# Substitutions in an antibody Fv directed at ribosomal protein bS16

Target, small ribosomal subunit protein bS16 from Candidatus Desantisbacteria: MLKIRLRRMGKINRPYYKIVVCNSSVASKTGKYIDTVGQYIPKRKPPVIEINREKLDSWVKKGAAVSDTVGFLLKSGRSVEEEKPAVVTEAAGTSG

Starting antibody Fv: VH: EVKLVESGGGLVKPGGSLKLSCAASGFTLSNSFMSWVRQTADKRLEWVASINQEGGTDYSGSVKGRFTISRDIARNILYLQMSSLRSEDTAMYYCAREGLFVAAFAYWGQGTLVTVSA VL: DVVVTQTPLSLPVSLGDQASISCRSSQSLLDDDDVAYLEWYLQKPGQSPKLLIYKVSIRASGVPDRFSGSGSGTDFTLKISRVEAEDLGVYYCFQSSADPATFGGGTKLEIK

A model of the two together, with the target as the first chain:
């Protein structure tokens, strides 16, 4: 199953994320991903959210499921098709 | 349910080595930012090491060059290889997982005790 | 290294009291990135630490609203508006804004 999800990069004090497309069964065993569709830099003020919406939509058309966390960023952020200012003040919508 | 279970602690002499394990369930290590945090007898907490989703590692200065964080993604086990152990490394060692978006230790195991003494 | 200093070391309270715990950083936790990564954890007796607050003021899932965090720069505060028995234990602040990431020394919340 194709998924679009966050991939946590950086060090403990410098968090950032790639927004990646992966095959979820293969990726859970190997950590491999197919493509990168954006980035999220939460430490910035405002947070940087850069999503190539054309590329993301192409993968969704191919059957990729958008993770809850990427779905939250899409609702809170701006598209990168024209300009890419970040506007997200994140809320921790995930509970554990 | 997210669950973290540490093992491999014990008594070791100064200069010795020990390998800690953290068995993870309810999530995959390939999708996680993982850390080791230790607690000394005086209840002080110290961040020890972290590994990001690409396998990039980071260490506190007190353990750099002596400890190695690693993971087995297929078995879903996080490791801490400890070498050149000193008495000040005596602590309860916790495995911790960052919550996504949260960028904080949202999940902790119960810990495994390492005692370094002659 | 960045030192975070908690006060008080011990905070005796009666149930229902308001409690306030301070965390002070040896340097500002704000830099070019602008966002402070300052967290609060509670460790109850015999248990592992549990996340209460992250990014200074955001409550973790399942944390009651009687807990609140505030502060900026070098000075941060955790407040408990009405202390309950399950709130007793040791509270730690943690910063991951500066390298290396460091914990405070802890504040024991206990019954008078």
């Amino acid at each position: 199953m194709l998924k679009i999800r966050l991939r946590r990069m950086g060090k403990i004090n410098r968090p950032y994320y790639k927004i990646v497309v992966c095959n979820s069964s293969v990726a859970s065993k190997t950590g491999k991903y197919i493509d990168t569709v954006g980035q999220y830099i939460p430490k910035r003020k405002p947070p940087v959210i850069e999503i190539n919406r054309e590329k993301l939509d192409s993968w969704v058309k191919k059957g990729a499921a958008v993770s809850d966390t990427v779905g939250f960023l899409l609702k809170s952020g701006r598209s990168v098709e024209e300009e890419k200012p970040a506007v997200v003040t994140e809320a921790a919508g995930t509970s554990g | 349910e997210v669950k973290l279970v540490e093992s491999g602690g014990g008594l070791v002499k100064p200069g010795g080595s020990l390998k800690l394990s953290c068995a993870a369930s309810g999530f995959t290590l390939s999708n996680s930012f993982m850390s080791w945090v230790r607690q000394t007898a005086d209840k002080r907490l110290e961040w020890v090491a972290s590994i990001n989703q690409e396998g990039g590692t980071d260490y506190s200065g007190s353990v750099k060059g002596r400890f190695t964080i690693s993971r087995d993604i297929a078995r879903n086990i996080l490791y801490l290889q400890m070498s050149s152990l000193r008495s000040e490394d005596t602590a309860m060692y916790y495995c911790a997982r960052e919550g996504l978006f949260v960028a904080a230790f949202a999940y902790w195991g119960q810990g495994t005790l390492v005692t370094v003494s002659a | 290294d960045v030192v975070v200093t908690q006060t008080p070391l011990s905070l005796p309270v009666s149930l229902g009291d308001q409690a306030s715990i301070s965390c002070r950083s040896s340097q500002s936790l704000l830099d070019d990135d602008d966002v402070a990564y300052l967290e609060w954890y509670l460790q109850k007796p015999g248990q592992s630490p549990k996340l209460l607050i992250y990014k200074v003021s955001i409550r973790a899932s399942g944390v009651p609203d009687r807990f609140s965090g505030s502060g900026s720069g070098t000075d941060f505060t955790l407040k408990i508006s009405r202390v309950e028995a399950e709130d007793l234990g040791v509270y730690y602040c943690f910063q991951s804004s500066a390298d290396p990431a460091t914990f405070g020394g802890g504040t024991k919340l206990e019954i008078k």

The site was rich in basic residues. The heavy chain met the target's R5–M9 strand, the following loop through I12, and a hydrophobic patch including L6, Y40 and F72. The light chain reached I12 and K43.

Numbering is sequential along each chain, and residues without a chain label belong to the target. All structures and effects on binding came from prediction and were not measured. Each step was compared with the baseline, the best design up to then.

## Step 1: heavy-chain S30Y, light-chain Y54F and A98S

Against the target, these substitutions made for an essentially unchanged binder in the prediction. In CDR-H1, heavy-chain S30 had hydrogen-bonded to the backbone of A27 and S28, whereas tyrosine simply rested against A27. Light-chain position 54 stayed off the target, and position 98 still only grazed N13. The starting design remained the baseline.

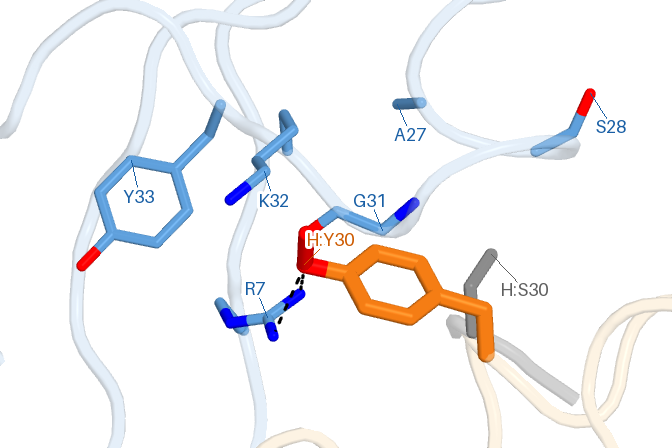
Heavy-chain S30Y near target A27 and S28, with the old side chain gray, the new one orange and target residues blue. Throughout, dashed lines are the polar contacts of just the one model drawn; some don't hold up in repeat predictions, and the text doesn't count them.

## Step 2: heavy-chain N52Q, light-chain Y54W and K55E

This trio was predicted to weaken binding greatly. Heavy-chain N52, in CDR-H2, had lain against M9 and hydrogen-bonded to the G10 backbone, while neither light-chain residue had a stable contact. Glutamine may have been too long for that bond, but the variant could not be placed reliably.

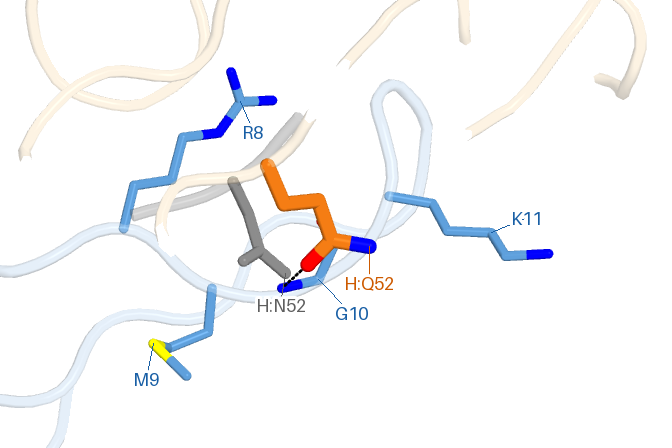
Heavy-chain N52Q beside target M9 and G10.

## Step 3: heavy-chain F105A, light-chain D33H

The computed verdict on this variant was a severely impaired binder. Heavy-chain F105, in CDR-H3, had touched I12, and light-chain D33, in CDR-L1, had touched K43. Removing a hydrophobic ring and an acid beside a lysine could both be costly, though no trustworthy model of the complex emerged.

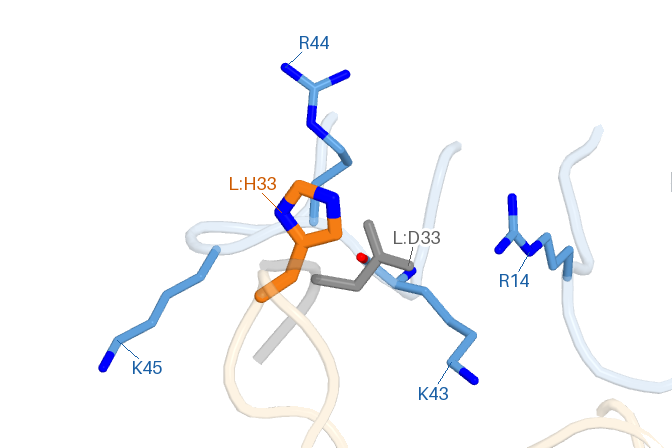
Light-chain D33H near target K43, R44 and K45.

## Step 4: heavy-chain N52G and F105V

Against the target, this pair made for a worse predicted binder. Glycine lacked the amide that had bonded to G10, and valine offered less reach toward I12 than phenylalanine. The binding geometry was uncertain, so these explanations remained tentative.

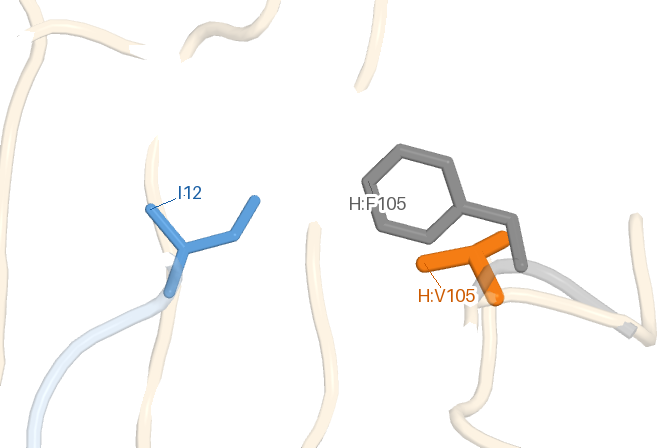
Heavy-chain F105V near target I12, with the variant laid onto the earlier design's pose.

## Step 5: heavy-chain A103V, light-chain Y37F and S96R

These substitutions greatly improved predicted binding and formed the new baseline. Heavy-chain V103 reached P15, with which alanine had made no lasting contact. Light-chain F37 kept tyrosine's contact with K43 and added P15 and P42. In CDR-L3, light-chain R96 settled against I12, which serine had only brushed, although it brought positive charge near R8.

Light-chain V35 also gained a backbone hydrogen bond with K43. Better nonpolar coverage of P15 and I12 plausibly helped, but no single substitution could be credited.

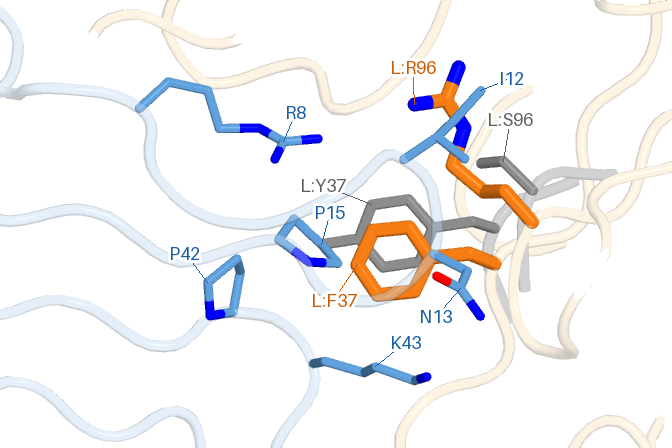
Light-chain Y37F and S96R among target R8, I12, P15, P42 and K43.

## Step 6: heavy-chain F33L and F101L, light-chain D34E

The predicted verdict here was an equivalent binder, and the baseline stood. Heavy-chain L33 kept R8 and I12 but lost K11, while heavy-chain L101 stayed in the hydrophobic patch but lost L73. Light-chain E34 added a salt bridge to its existing contact with K43, perhaps offsetting the smaller side chains.

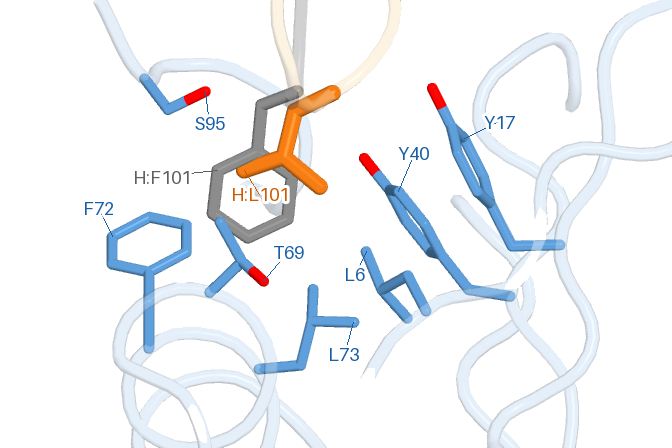
Heavy-chain F101L by target L6, Y40, T69, F72 and L73.

## Step 7: heavy-chain E54D, light-chain D34E

Against the target, this pair made for a better binder in the model and was carried forward. Heavy-chain D54 preserved glutamate's salt bridge with R7 and its contact with M9. Light-chain E34 stayed against K43 and gained a salt bridge with R14. The longer acid's reach may have helped, although its effect was not isolated.

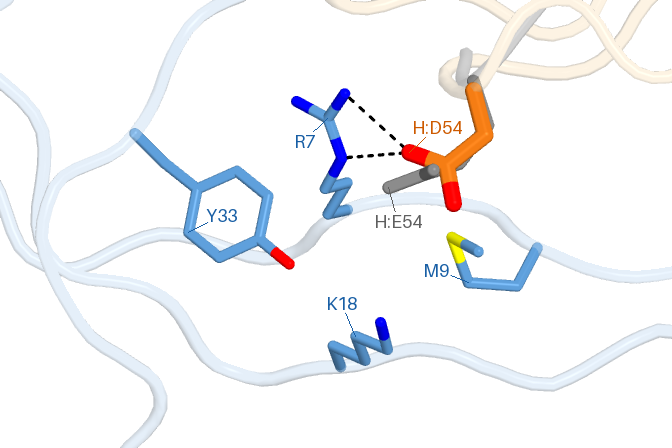
Heavy-chain E54D near target R7, M9 and K18.

## Step 8: heavy-chain S50W and N52A

These CDR-H2 substitutions sharply weakened predicted binding. Tryptophan pressed against K11 and I12, where serine had only skimmed I12, but alanine gave up the M9 contact and the G10 hydrogen bond. Heavy-chain Q53 also lost its backbone pairing with R8, and heavy-chain D54 lost R7 and M9. Added bulk, the missing amide or both apparently unseated the loop.

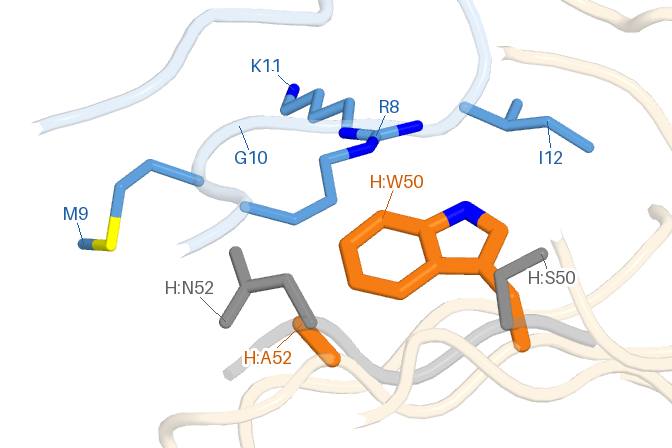
Heavy-chain N52A and S50W along target R8 to I12.

## Step 9: light-chain E34R and R96I

The modelled verdict on this variant was a heavily impaired binder. Light-chain R34 gave up the R14 salt bridge and sat against the like-charged K45. Light-chain I96 removed the charge near R8 but traded I12 for N13 and a backbone bond to K43. CDR-L1 lost backbone bonds with K43 and K45, and heavy-chain V103 left P15. Charge reversal beside a basic loop was a plausible cause.

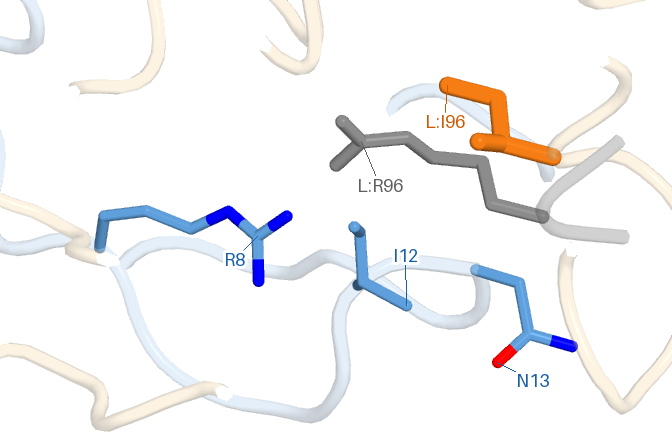
Light-chain R96I near target R8, I12 and N13.

## Step 10: heavy-chain F101L, light-chain I58N

Against the target, this pair left the expected binding about the same and was not retained. Heavy-chain L101 held L6, Y40 and T69 but no longer reached F72 or L73. In CDR-L2, light-chain N58 lost only a faint contact with V87. As in step 6, leucine seemed to cover enough of the patch.

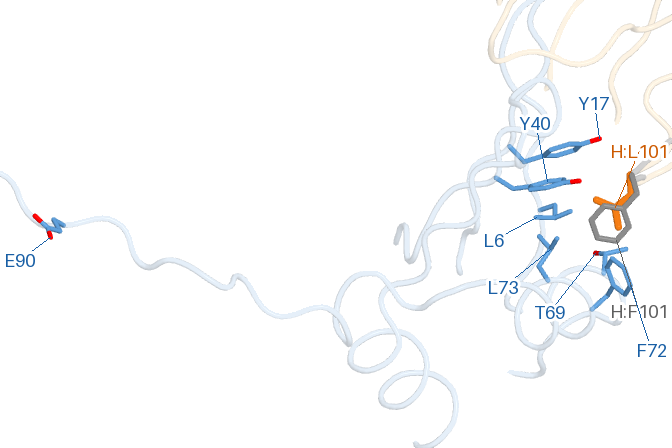
Heavy-chain F101L with target L6, Y40, T69, F72 and L73.

## Step 11: heavy-chain S50V and D58G

This pair was computed to weaken binding substantially. Heavy-chain S50 had sat at the edge of I12, and heavy-chain D58 against K11. Valine added branching and glycine removed an acid beside a lysine, but without a dependable predicted complex the cause stayed open.

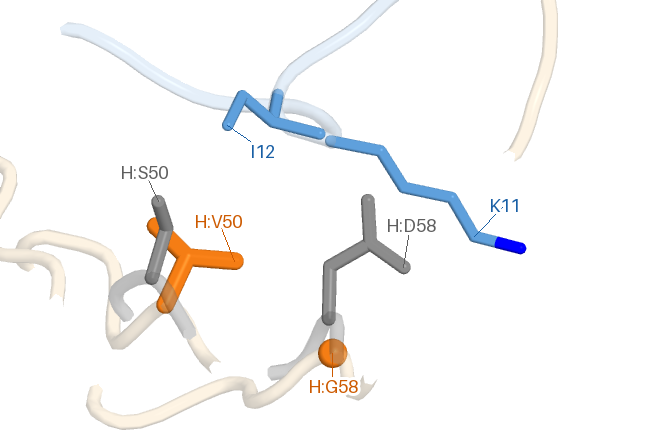
Heavy-chain D58G and S50V near target K11 and I12.

## Step 12: heavy-chain Q53R, light-chain D33E and F37I

The predicted verdict was a badly impaired binder. Heavy-chain Q53 had hydrogen-bonded with R7 and the R8 backbone. Arginine lost those bonds, reached toward G31 and placed its charge beside R7. Light-chain E33 kept its backbone bond with K45, and light-chain I37 kept P15 and K43, so suspicion fell mainly on the arginine.

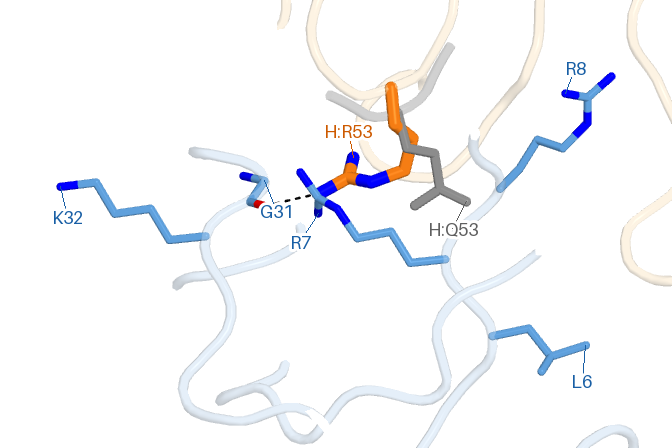
Heavy-chain Q53R near target R7, R8 and G31.

## Step 13: heavy-chain F105L, light-chain I58L and R96N

Against the target, these substitutions made for a much worse predicted binder. Heavy-chain L105 lost I12, as did the unchanged light-chain A101, and light-chain L58 lost a marginal contact with V87. Light-chain N96 still touched I12 and gained hydrogen bonds to the backbone of I12 and N13. Those bonds apparently could not compensate for thinner hydrophobic cover around I12.

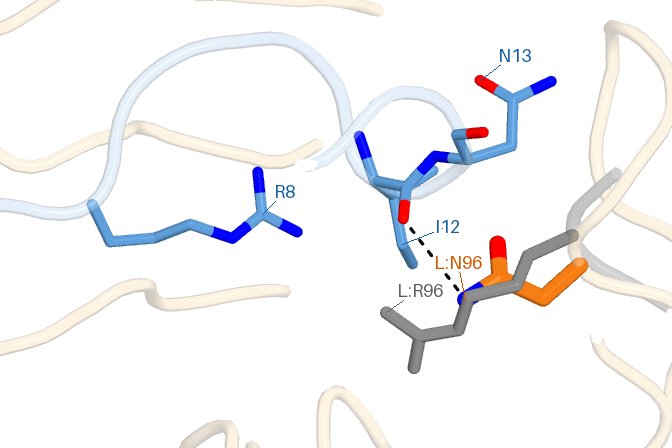
Light-chain R96N beside target R8, I12 and N13.

## Step 14: heavy-chain F33T, light-chain S61V

This pair markedly weakened modelled binding. The heavy-chain F33 ring had spanned R8, K11 and I12, while light-chain S61 had touched A92 near the target's C-terminus. Small, polar threonine probably could not replace the ring, though the variant's position on the target was unresolved.

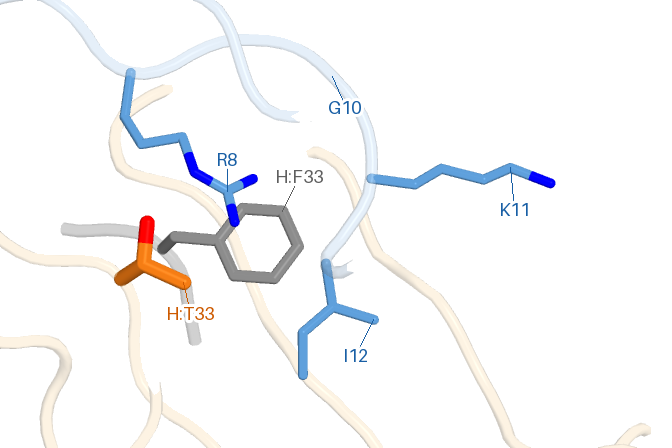
Heavy-chain F33T near target R8, K11 and I12.

## Step 15: heavy-chain Q53A, light-chain D33N

The computed verdict was an equivalent binder, leaving the baseline in place. Heavy-chain A53 lost glutamine's side-chain bond to R8 but kept its backbone bonds with R7 and R8, suggesting that the backbone mattered more. Light-chain N33 exchanged a backbone bond with K45 for a bond to the R44 backbone and contacts with K45 and P47. The binder shifted, and light-chain E34 lost R14 and K43.

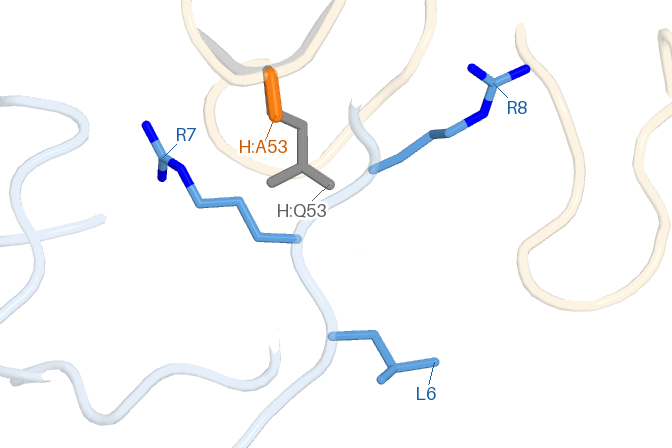
Heavy-chain Q53A beside target L6, R7 and R8.

## Step 16: heavy-chain Q53Y and D58Y

Against the target, these tyrosines made for a far worse binder in the prediction. Heavy-chain Y53 lay against R7, M9 and target Y33 but lost the hydrogen bonds to the strand. Heavy-chain Y58 still touched K11, now without a complementary charge. The binder moved and heavy-chain D54 lost its R7 salt bridge, suggesting that CDR-H2 accommodated the bulk poorly.

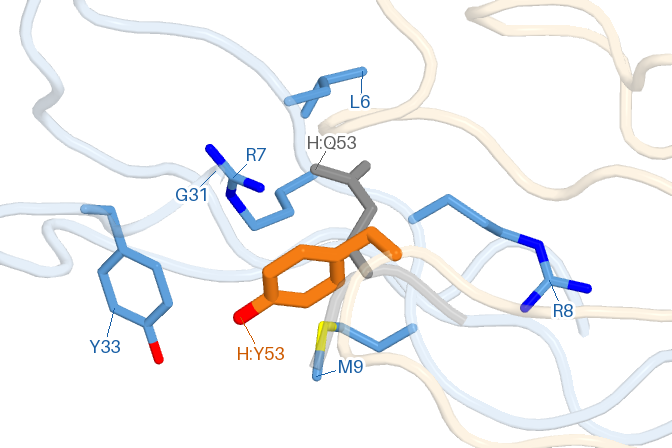
Heavy-chain Q53Y near target R7, R8, M9 and Y33.

## Step 17: heavy-chain N31D and Q53A

This pair improved predicted binding and became the baseline. Heavy-chain N31 had only grazed R5, whereas aspartate formed salt bridges with R5 and R7 and a backbone bond with R8. Heavy-chain A53 again kept its backbone bonds, although heavy-chain D58 and F105 slipped from K11 and I12, respectively. Since the alanine had brought no gain in step 15, with a different partner, the new acid was the likelier contributor.

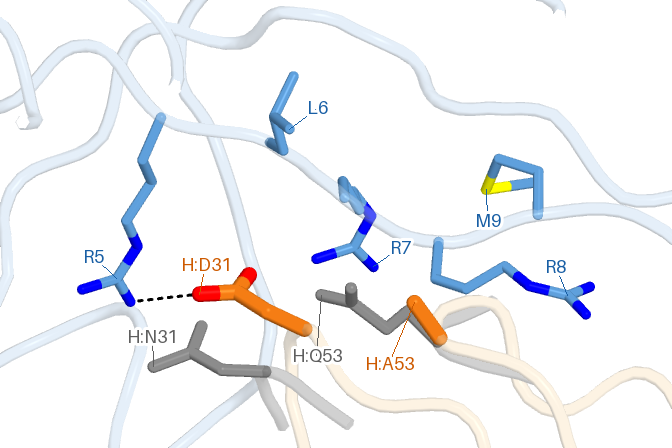
Heavy-chain Q53A and N31D along target R5 to M9.

## Step 18: heavy-chain F33L and D58H

The predicted verdict on this variant was a strongly impaired binder. Heavy-chain L33 kept R8 and I12 but lost K11, which heavy-chain H58 now contacted more firmly than aspartate had. Heavy-chain F105 regained I12, but heavy-chain D31 lost its R7 salt bridge. Leucine had been tolerated in step 6, so the histidine or the altered context may have been responsible.

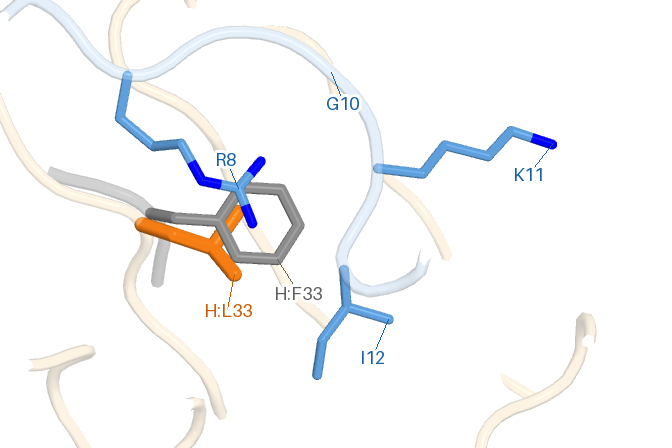
Heavy-chain F33L near target R8, K11 and I12.

## The best design

The step 17 design was best overall and was predicted to bind far better than the start, with a confidently modelled interface. It carried heavy-chain N31D, Q53A, E54D and A103V, and light-chain D34E, Y37F and S96R.

Its sequence: VH: EVKLVESGGGLVKPGGSLKLSCAASGFTLSDSFMSWVRQTADKRLEWVASINADGGTDYSGSVKGRFTISRDIARNILYLQMSSLRSEDTAMYYCAREGLFVVAFAYWGQGTLVTVSA VL: DVVVTQTPLSLPVSLGDQASISCRSSQSLLDDDEVAFLEWYLQKPGQSPKLLIYKVSIRASGVPDRFSGSGSGTDFTLKISRVEAEDLGVYYCFQRSADPATFGGGTKLEIK

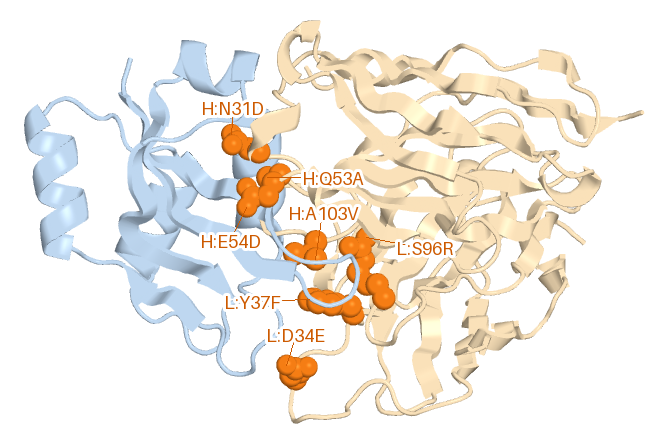
The whole final complex, with the target pale blue, the binder pale orange and side chains that differ from the start as orange spheres.

## What this target wants from a binder

The predictions favored acids facing the basic residues: heavy-chain D31 at R5 and R7, D54 at R7 and K18, and E98 at R8, with light-chain E34 at R14 and K43. Along the strand, they favored preserved backbone hydrogen bonds, alanine or glutamine at heavy-chain 53, and asparagine at heavy-chain 52.

They also favored nonpolar cover. Heavy-chain F33 and W47 and light-chain F94 surrounded I12, joined by light-chain R96 despite its charge. Heavy-chain V103 and light-chain F37 covered P15, and heavy-chain 101 served the L6 and Y40 patch with either phenylalanine or leucine.

Predicted binding fell in variants with bulk at heavy-chain 50 or 53, arginine at light-chain 34, threonine at heavy-chain 33, or replacements for heavy-chain N52, D58 or F105 or light-chain R96. These are the changes to avoid, with the caution that each was tried alongside other substitutions.